The target is a YhbY family RNA-binding protein from Candidatus Kinetoplastibacterium, or possibly one domain of it. The site spans two helical stretches and the strands and loops beside them, and our binder is a nanobody.

Target sequence: MYNTESKNQKHDKLKINSHKLKPIVTISYKGFTLPVHKEIDVALNAHELIKIKINIKEKTEKNEIVDKICNDLNCTLIKSIGRVIVIYRENI

Starting nanobody: QVQLVESGGGLVQAGGSLRLSCAASGFTISNNQMAWYRQAPGKEREWVAAIGFITGRTKYADSVKGRFTISRDNAKNTVYLQMNSLKPEDTAVYYCYVYFLGRYWGQGTQVTVSA

Computed backbone of the complex, before any changes:
Amino acid sequence: MYNTESKNQKHDKLKINSHKLKPIVTISYKGFTLPVHKEIDVALNAHELIKIKINIKEKTEKNEIVDKICNDLNCTLIKSIGRVIVIYRENI
Amino acid sequence: QVQLVESGGGLVQAGGSLRLSCAASGFTISNNQMAWYRQAPGKEREWVAAIGFITGRTKYADSVKGRFTISRDNAKNTVYLQMNSLKPEDTAVYYCYVYFLGRYWGQGTQVTVSA
């Protein structure tokens, strides 16, 4: 029985579903600290699809943080607009 | 369907070089962080290198810094691991890895470094 949507179709659906999310983690000027890393991990475990506000104005620094989040926490970047990103990690 | 296929492994003398390739399909590497791991006999799988997709920033395990270089060719949807100054302790099966709406591993390519 073949009942599996493509990963690209799932990615698109997650992007659409993220529109109404509110940020549940905020990254301050202190950056991607160990406490922030743990907070995001817990949020991904609880919600799978989360929105994060990154209060860092410099674009290069923000991009480095996003790369680090996705690398360290094994999650997929779904959307990035301004100072807000949406990330996803399926629990099972 | 996400697939990762490694190639380029083999037998090489200490001090030699090898270039590993990871051909990806079912997703684009340009939008996803890619990594290499390795597993030596009797040991746990360990992270080796990663390359980001937004900045292209590379990271390496301390044991391979200065000797290994991760790179990517987005047009070929392929990630590379250039391994120089190889040592017997680099002997392992090398795995390509991506997290893209799930964890995906290649089947691995054997690297054997003889004294």

Residues are numbered sequentially along each chain, with no antibody scheme. The nanobody's CDR2 lies along the target helix bearing N63, D67 and N71, while CDR3 reaches the target's K7, H11 and T76. Every structure and every change in binding here is predicted; none has been measured. Each mutant is built on the current lead and compared with it.

If the starting design acquires G52→L in CDR2 and L101→S in CDR3, which way does predicted binding move? Sharply downward. G52 only grazes the target's D67, but L101 rests against K7, K10, H11, T76 and Y88, with backbone hydrogen bonds to K7 and T76. Serine plausibly leaves that space unfilled, though the mutant has no reliable pose and we cannot divide the blame.

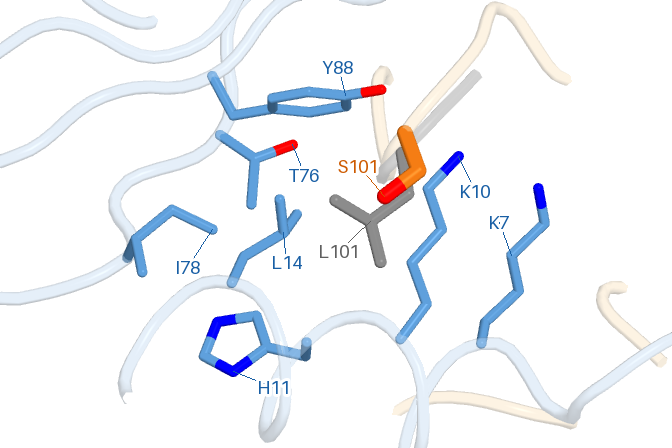
L101→S laid onto the earlier pose near K7, H11, T76 and Y88, with the old side chain gray, the new one orange and target residues blue. Dashes in these pictures mark polar contacts in a single prediction; only those that persist from model to model count as bonds in the text.

Suppose L101→P is introduced alone. What happens to binding? It probably weakens greatly, and again no dependable pose emerges. Proline lacks both leucine's reach and a backbone NH, so it may compromise packing and hydrogen bonding together. We keep L101.

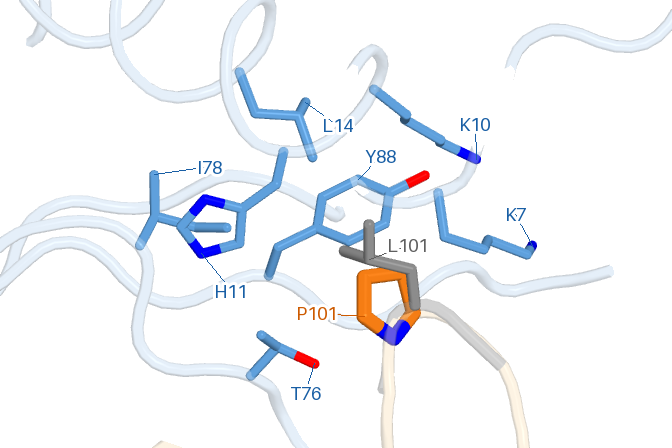
L101→P laid onto the earlier pose, among the target's K7, H11, T76 and Y88.

What would you predict for R103→I in CDR3? Probably far weaker engagement. R103 merely brushes the target's N74, and the mutant cannot be placed with confidence, so the contacts do not explain the loss.

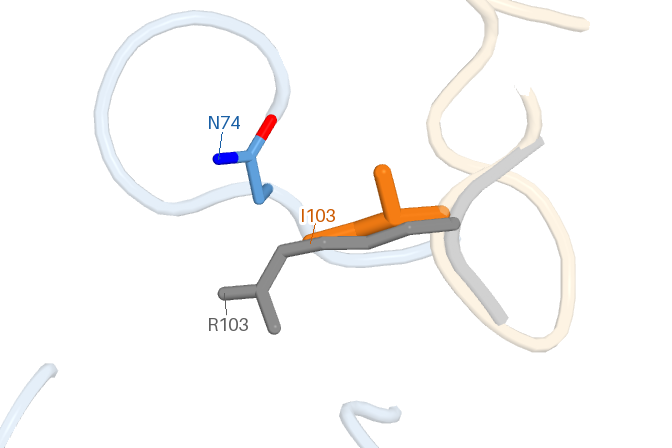
R103→I laid onto the earlier pose, beside the target's N74.

Is a mutant with G52→Y and F100→Y worth pursuing? Yes, it is predicted to bind better, and it becomes the current lead. Y52 lies against the target's D67 and N71 and hydrogen-bonds to N71, where glycine offered almost nothing. Y100 keeps phenylalanine's packing on K7, H11 and T76, and its hydroxyl allows a hydrogen bond to N8. The binder's K59 loses its salt bridge to D72. Tyrosine's ring and polar tip seem suited to both places, but neither replacement can claim the credit alone.

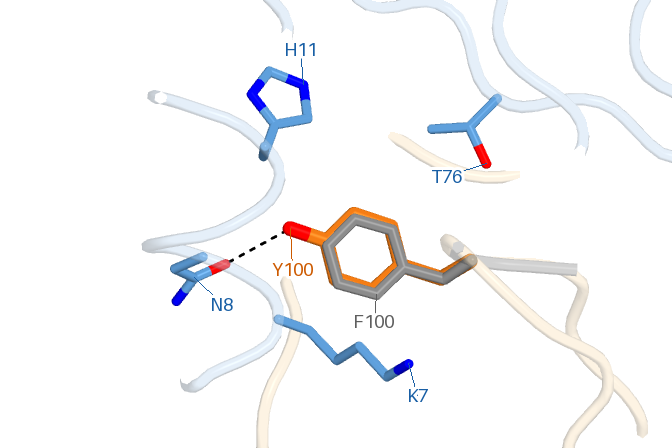
F100→Y with the target's K7, N8, H11 and T76.

If the current lead acquires R57→F in CDR2, where does binding go? Upward, most likely, and F57 is carried forward. R57, salt-bridged to the target's E64 at the start, hardly touches it by now. F57 makes no stable contact here, although later models rest it against E64, and the binder's Y52 loses its hydrogen bond to N71. These contacts leave the gain unexplained.

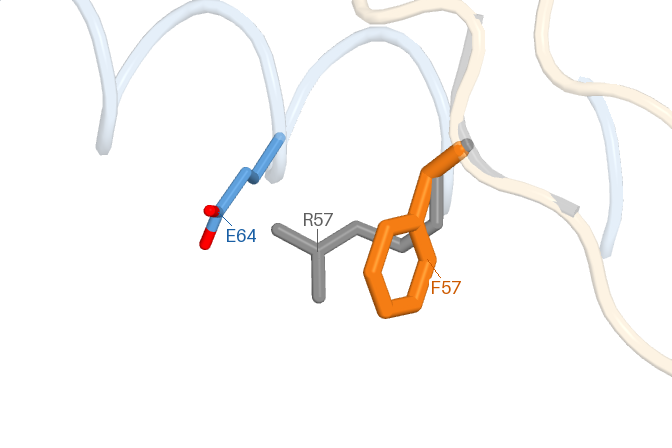
R57→F near the target's E64.

Suppose we introduce F53→M in CDR2 with Y99→T in CDR3. What happens? Binding probably weakens, so neither stays. M53 preserves the backbone hydrogen bond to the target's D67 and the packing on C70 and L77, while T99 still meets N74 and C75. Elsewhere, the binder's Y100 leaves T76, L101 loses its backbone bond to K7, and R103 approaches the target's like-charged R89. The cost may lie in a shifted CDR3.

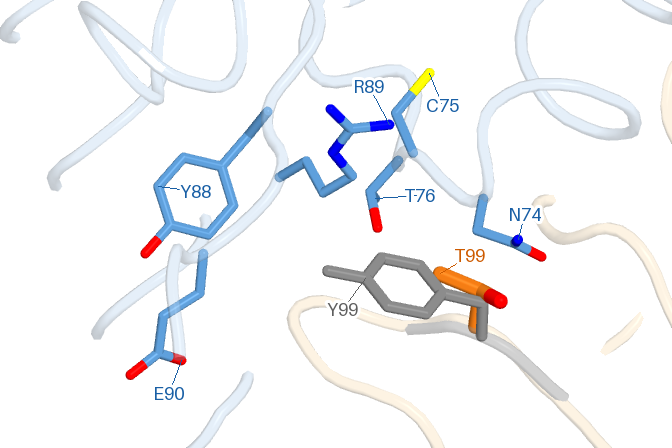
Y99→T among the target's N74, C75 and R89.

What follows for engagement from G26→N in CDR1 and Y97→H in CDR3? It is expected to fall. The shorter H97 loses tyrosine's hydrogen bond to the target's N74, and N26 gives up glycine's faint touch on N8. The binder also loses V2's packing on K7 and Y100's bond to N8. Either replacement could be responsible.

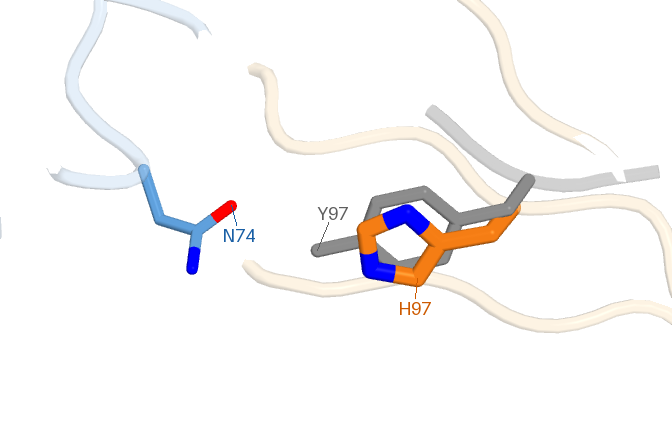
Y97→H beside the target's N74.

Is Y97→T together with Y100→S worth pursuing? No, predicted binding is far worse. T97 no longer reaches the target's N74. S100 hydrogen-bonds to K7 but abandons the packing on K7, H11 and T76 and the bond to N8. The binder's Y99 and R103 gain hydrogen bonds at N74, yet small polar contacts apparently cannot make up for the missing rings.

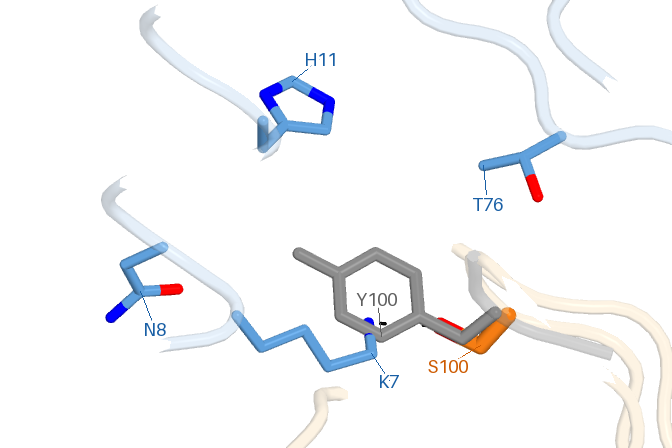
Y100→S with the target's K7, N8, H11 and T76.

With I54→L in CDR2, which direction does binding take? Most likely upward, and this mutant becomes the current lead. Both side chains sit against the target's N63, V66 and D67, with the same backbone hydrogen bond to D67. Leucine branches farther from the backbone and may fit the helix more comfortably, but the contacts show no difference.

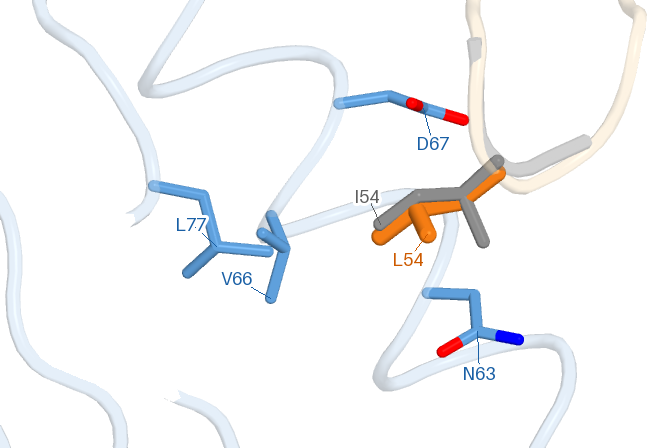
I54→L against the target's N63, V66, D67 and L77.

Suppose F53→Y adds just a hydroxyl. What becomes of binding? It probably drops steeply. Y53 still touches the target's L77 but loses C70 and the backbone hydrogen bond to D67. The binder's L54 picks up L77, while Y52 loses the packing it has by now on K68. A hydroxyl may fit poorly in this nonpolar patch and displace the loop, so F53 remains.

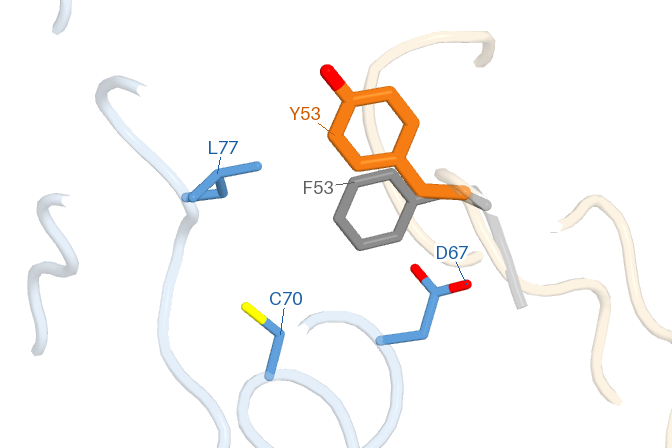
F53→Y with the target's D67, C70 and L77.

What do you expect of Y52→R? Much weaker predicted engagement. Y52 spreads over the target's D67, K68 and N71, whereas R52 touches only D67 and forms no salt bridge with it. A broad ring seems to suit this helix face better than a flexible, charged chain, especially beside the positive K68.

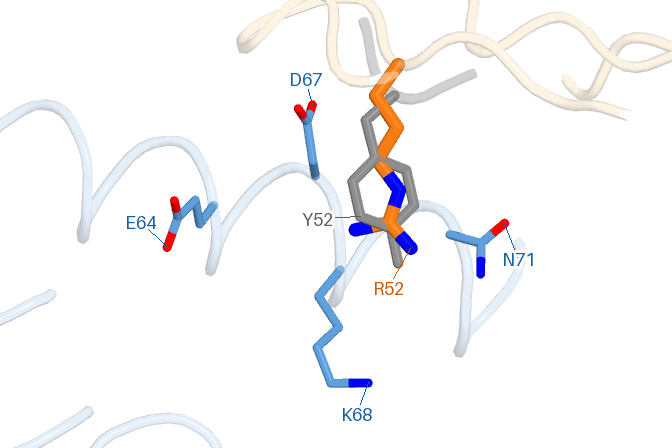
Y52→R facing the target's E64, D67, K68 and N71.

Is I29→V in CDR1 worth pursuing? Not for binding, which is predicted to stay about the same. Neither side chain has a lasting contact with the target, so trimming a methyl group presumably matters little. The current lead keeps I29.

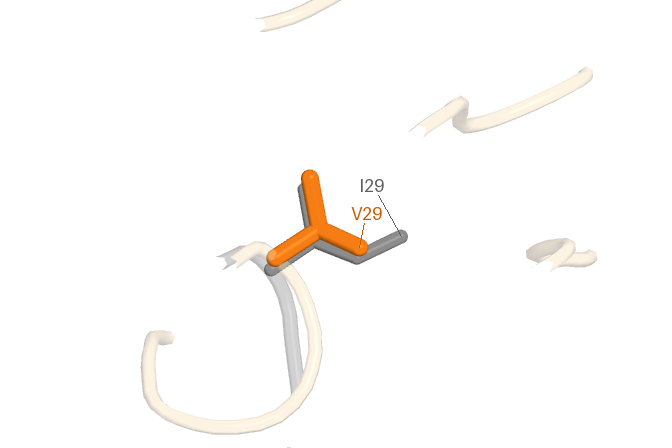
I29→V, with no target residue close enough to draw.

If the current lead takes on G26→Y and F57→Y, which way does binding move? Downward, most likely. Y57 keeps the packing on the target's E64 and adds a hydrogen bond to it, while Y26, like glycine, only skims N8. The binder's Y52 slips off K68. The added bond is not enough for this pair, though we cannot judge Y57 separately.

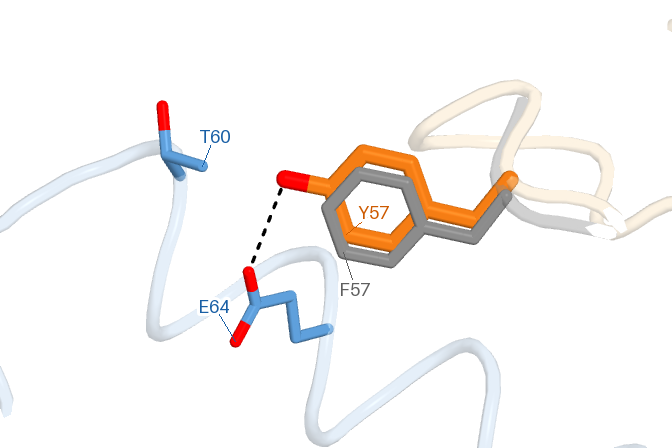
F57→Y near the target's T60 and E64.

Suppose G26→L comes alone. How does binding respond? It probably weakens a great deal. L26 has no settled contact, and the binder loses V2's packing on the target's K7, Y52's on K68 and Y100's hydrogen bond to N8. Every mutant with a side chain at 26 has fared worse, which suggests that glycine permits a loop shape or close approach that the interface needs.

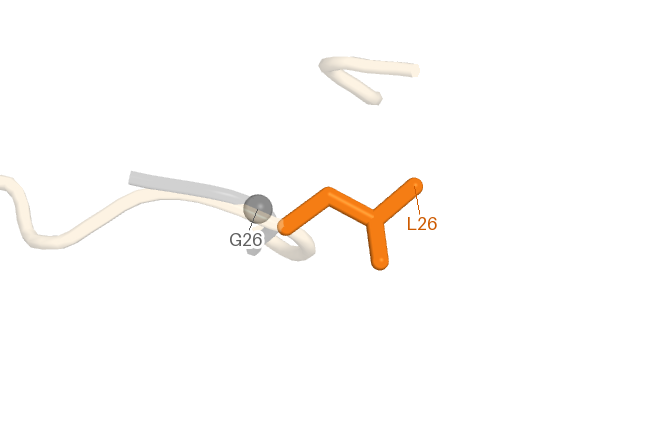
G26→L, with no target residue within drawing range.

What would Q33→T in CDR1 and L54→Y do to engagement? Probably reduce it. The shorter T33 scarcely reaches the target's N71, on which glutamine rests. Y54 keeps N63, V66 and the backbone bond to D67, trades packing on D67 for L77, and hydrogen-bonds to S80. Meanwhile the binder's Y52 loses K68 and Y97 its bond to N74. The larger ring may shift the binder, but T33 could equally be the cause.

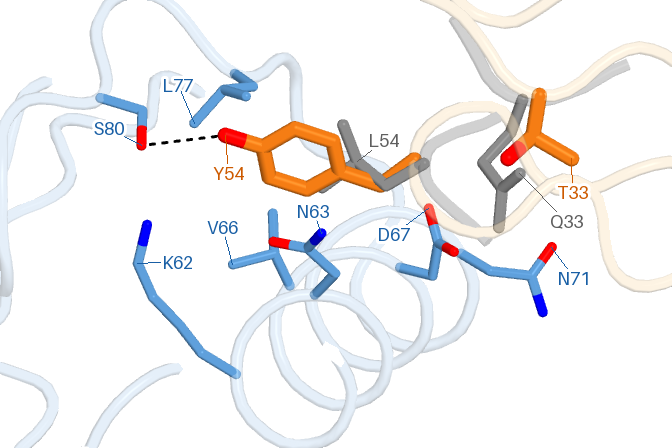
L54→Y and Q33→T with the target's N63, V66, D67, N71, L77 and S80.

Is G26→L combined with Y100→Q worth pursuing? No, it is predicted to bind far worse. L26 again makes no steady contact. Q100 only grazes the target's K7 and T76, losing H11 and the bond to N8, while the binder's L101 comes off H11 and Y52 off K68. Since G26→L is very costly alone, we cannot tell how much glutamine adds.

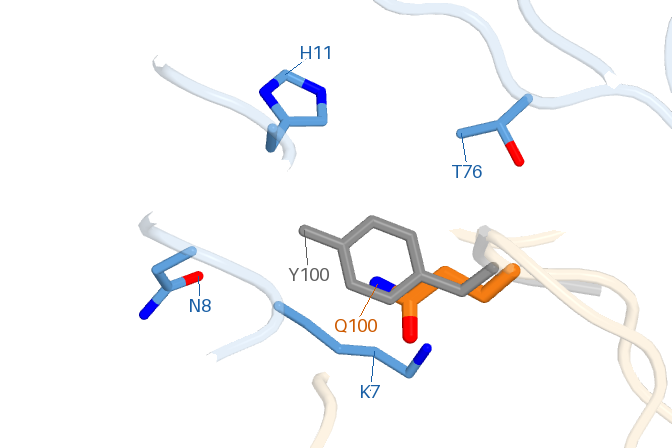
Y100→Q with the target's K7, N8, H11 and T76.

The best design overall carries G52→Y, I54→L, R57→F and F100→Y. It is predicted to bind far better than the start, with a confidently modelled interface.

Final nanobody: QVQLVESGGGLVQAGGSLRLSCAASGFTISNNQMAWYRQAPGKEREWVAAIYFLTGFTKYADSVKGRFTISRDNAKNTVYLQMNSLKPEDTAVYYCYVYYLGRYWGQGTQVTVSA

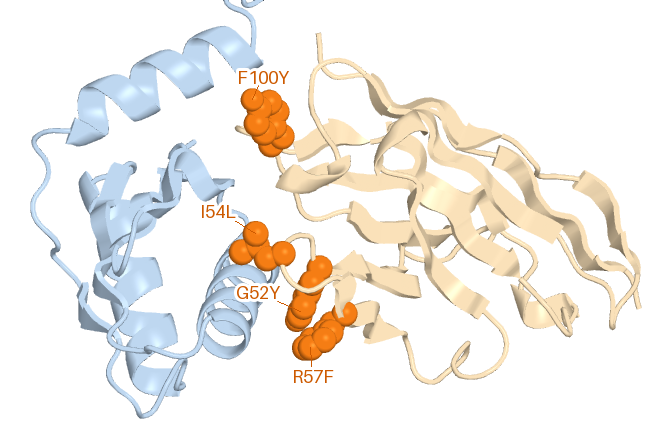
The whole final complex, with the target pale blue, the binder pale orange and the side chains that differ from the start as orange spheres.

So what does this target want? Along its D67 helix, the predictions favor a broad ring at binder position 52, phenylalanine at 53 against C70 and L77, leucine at 54 against V66, and phenylalanine over arginine at 57. The binder's F53, L54 and T55 also hydrogen-bond to D67 through their backbones, and Q33 rests on N71.

Around the target's K7, H11 and T76, the predictions favor large packing side chains in CDR3: tyrosine at 100, which also reaches N8, and leucine at 101. Y97 and Y99 cover the N74 region, while V2 and Y104 meet K7. The case for Y97, Y99, Y100 and Q33 is less certain, since each changed only alongside another residue.

The predictions argue against arginine at 52, a hydroxyl on the ring at 53, proline at 101 and, more tentatively, shrinking the CDR3 aromatics. They also favor keeping G26 and R103, which hardly touch the target yet are costly to replace in these models.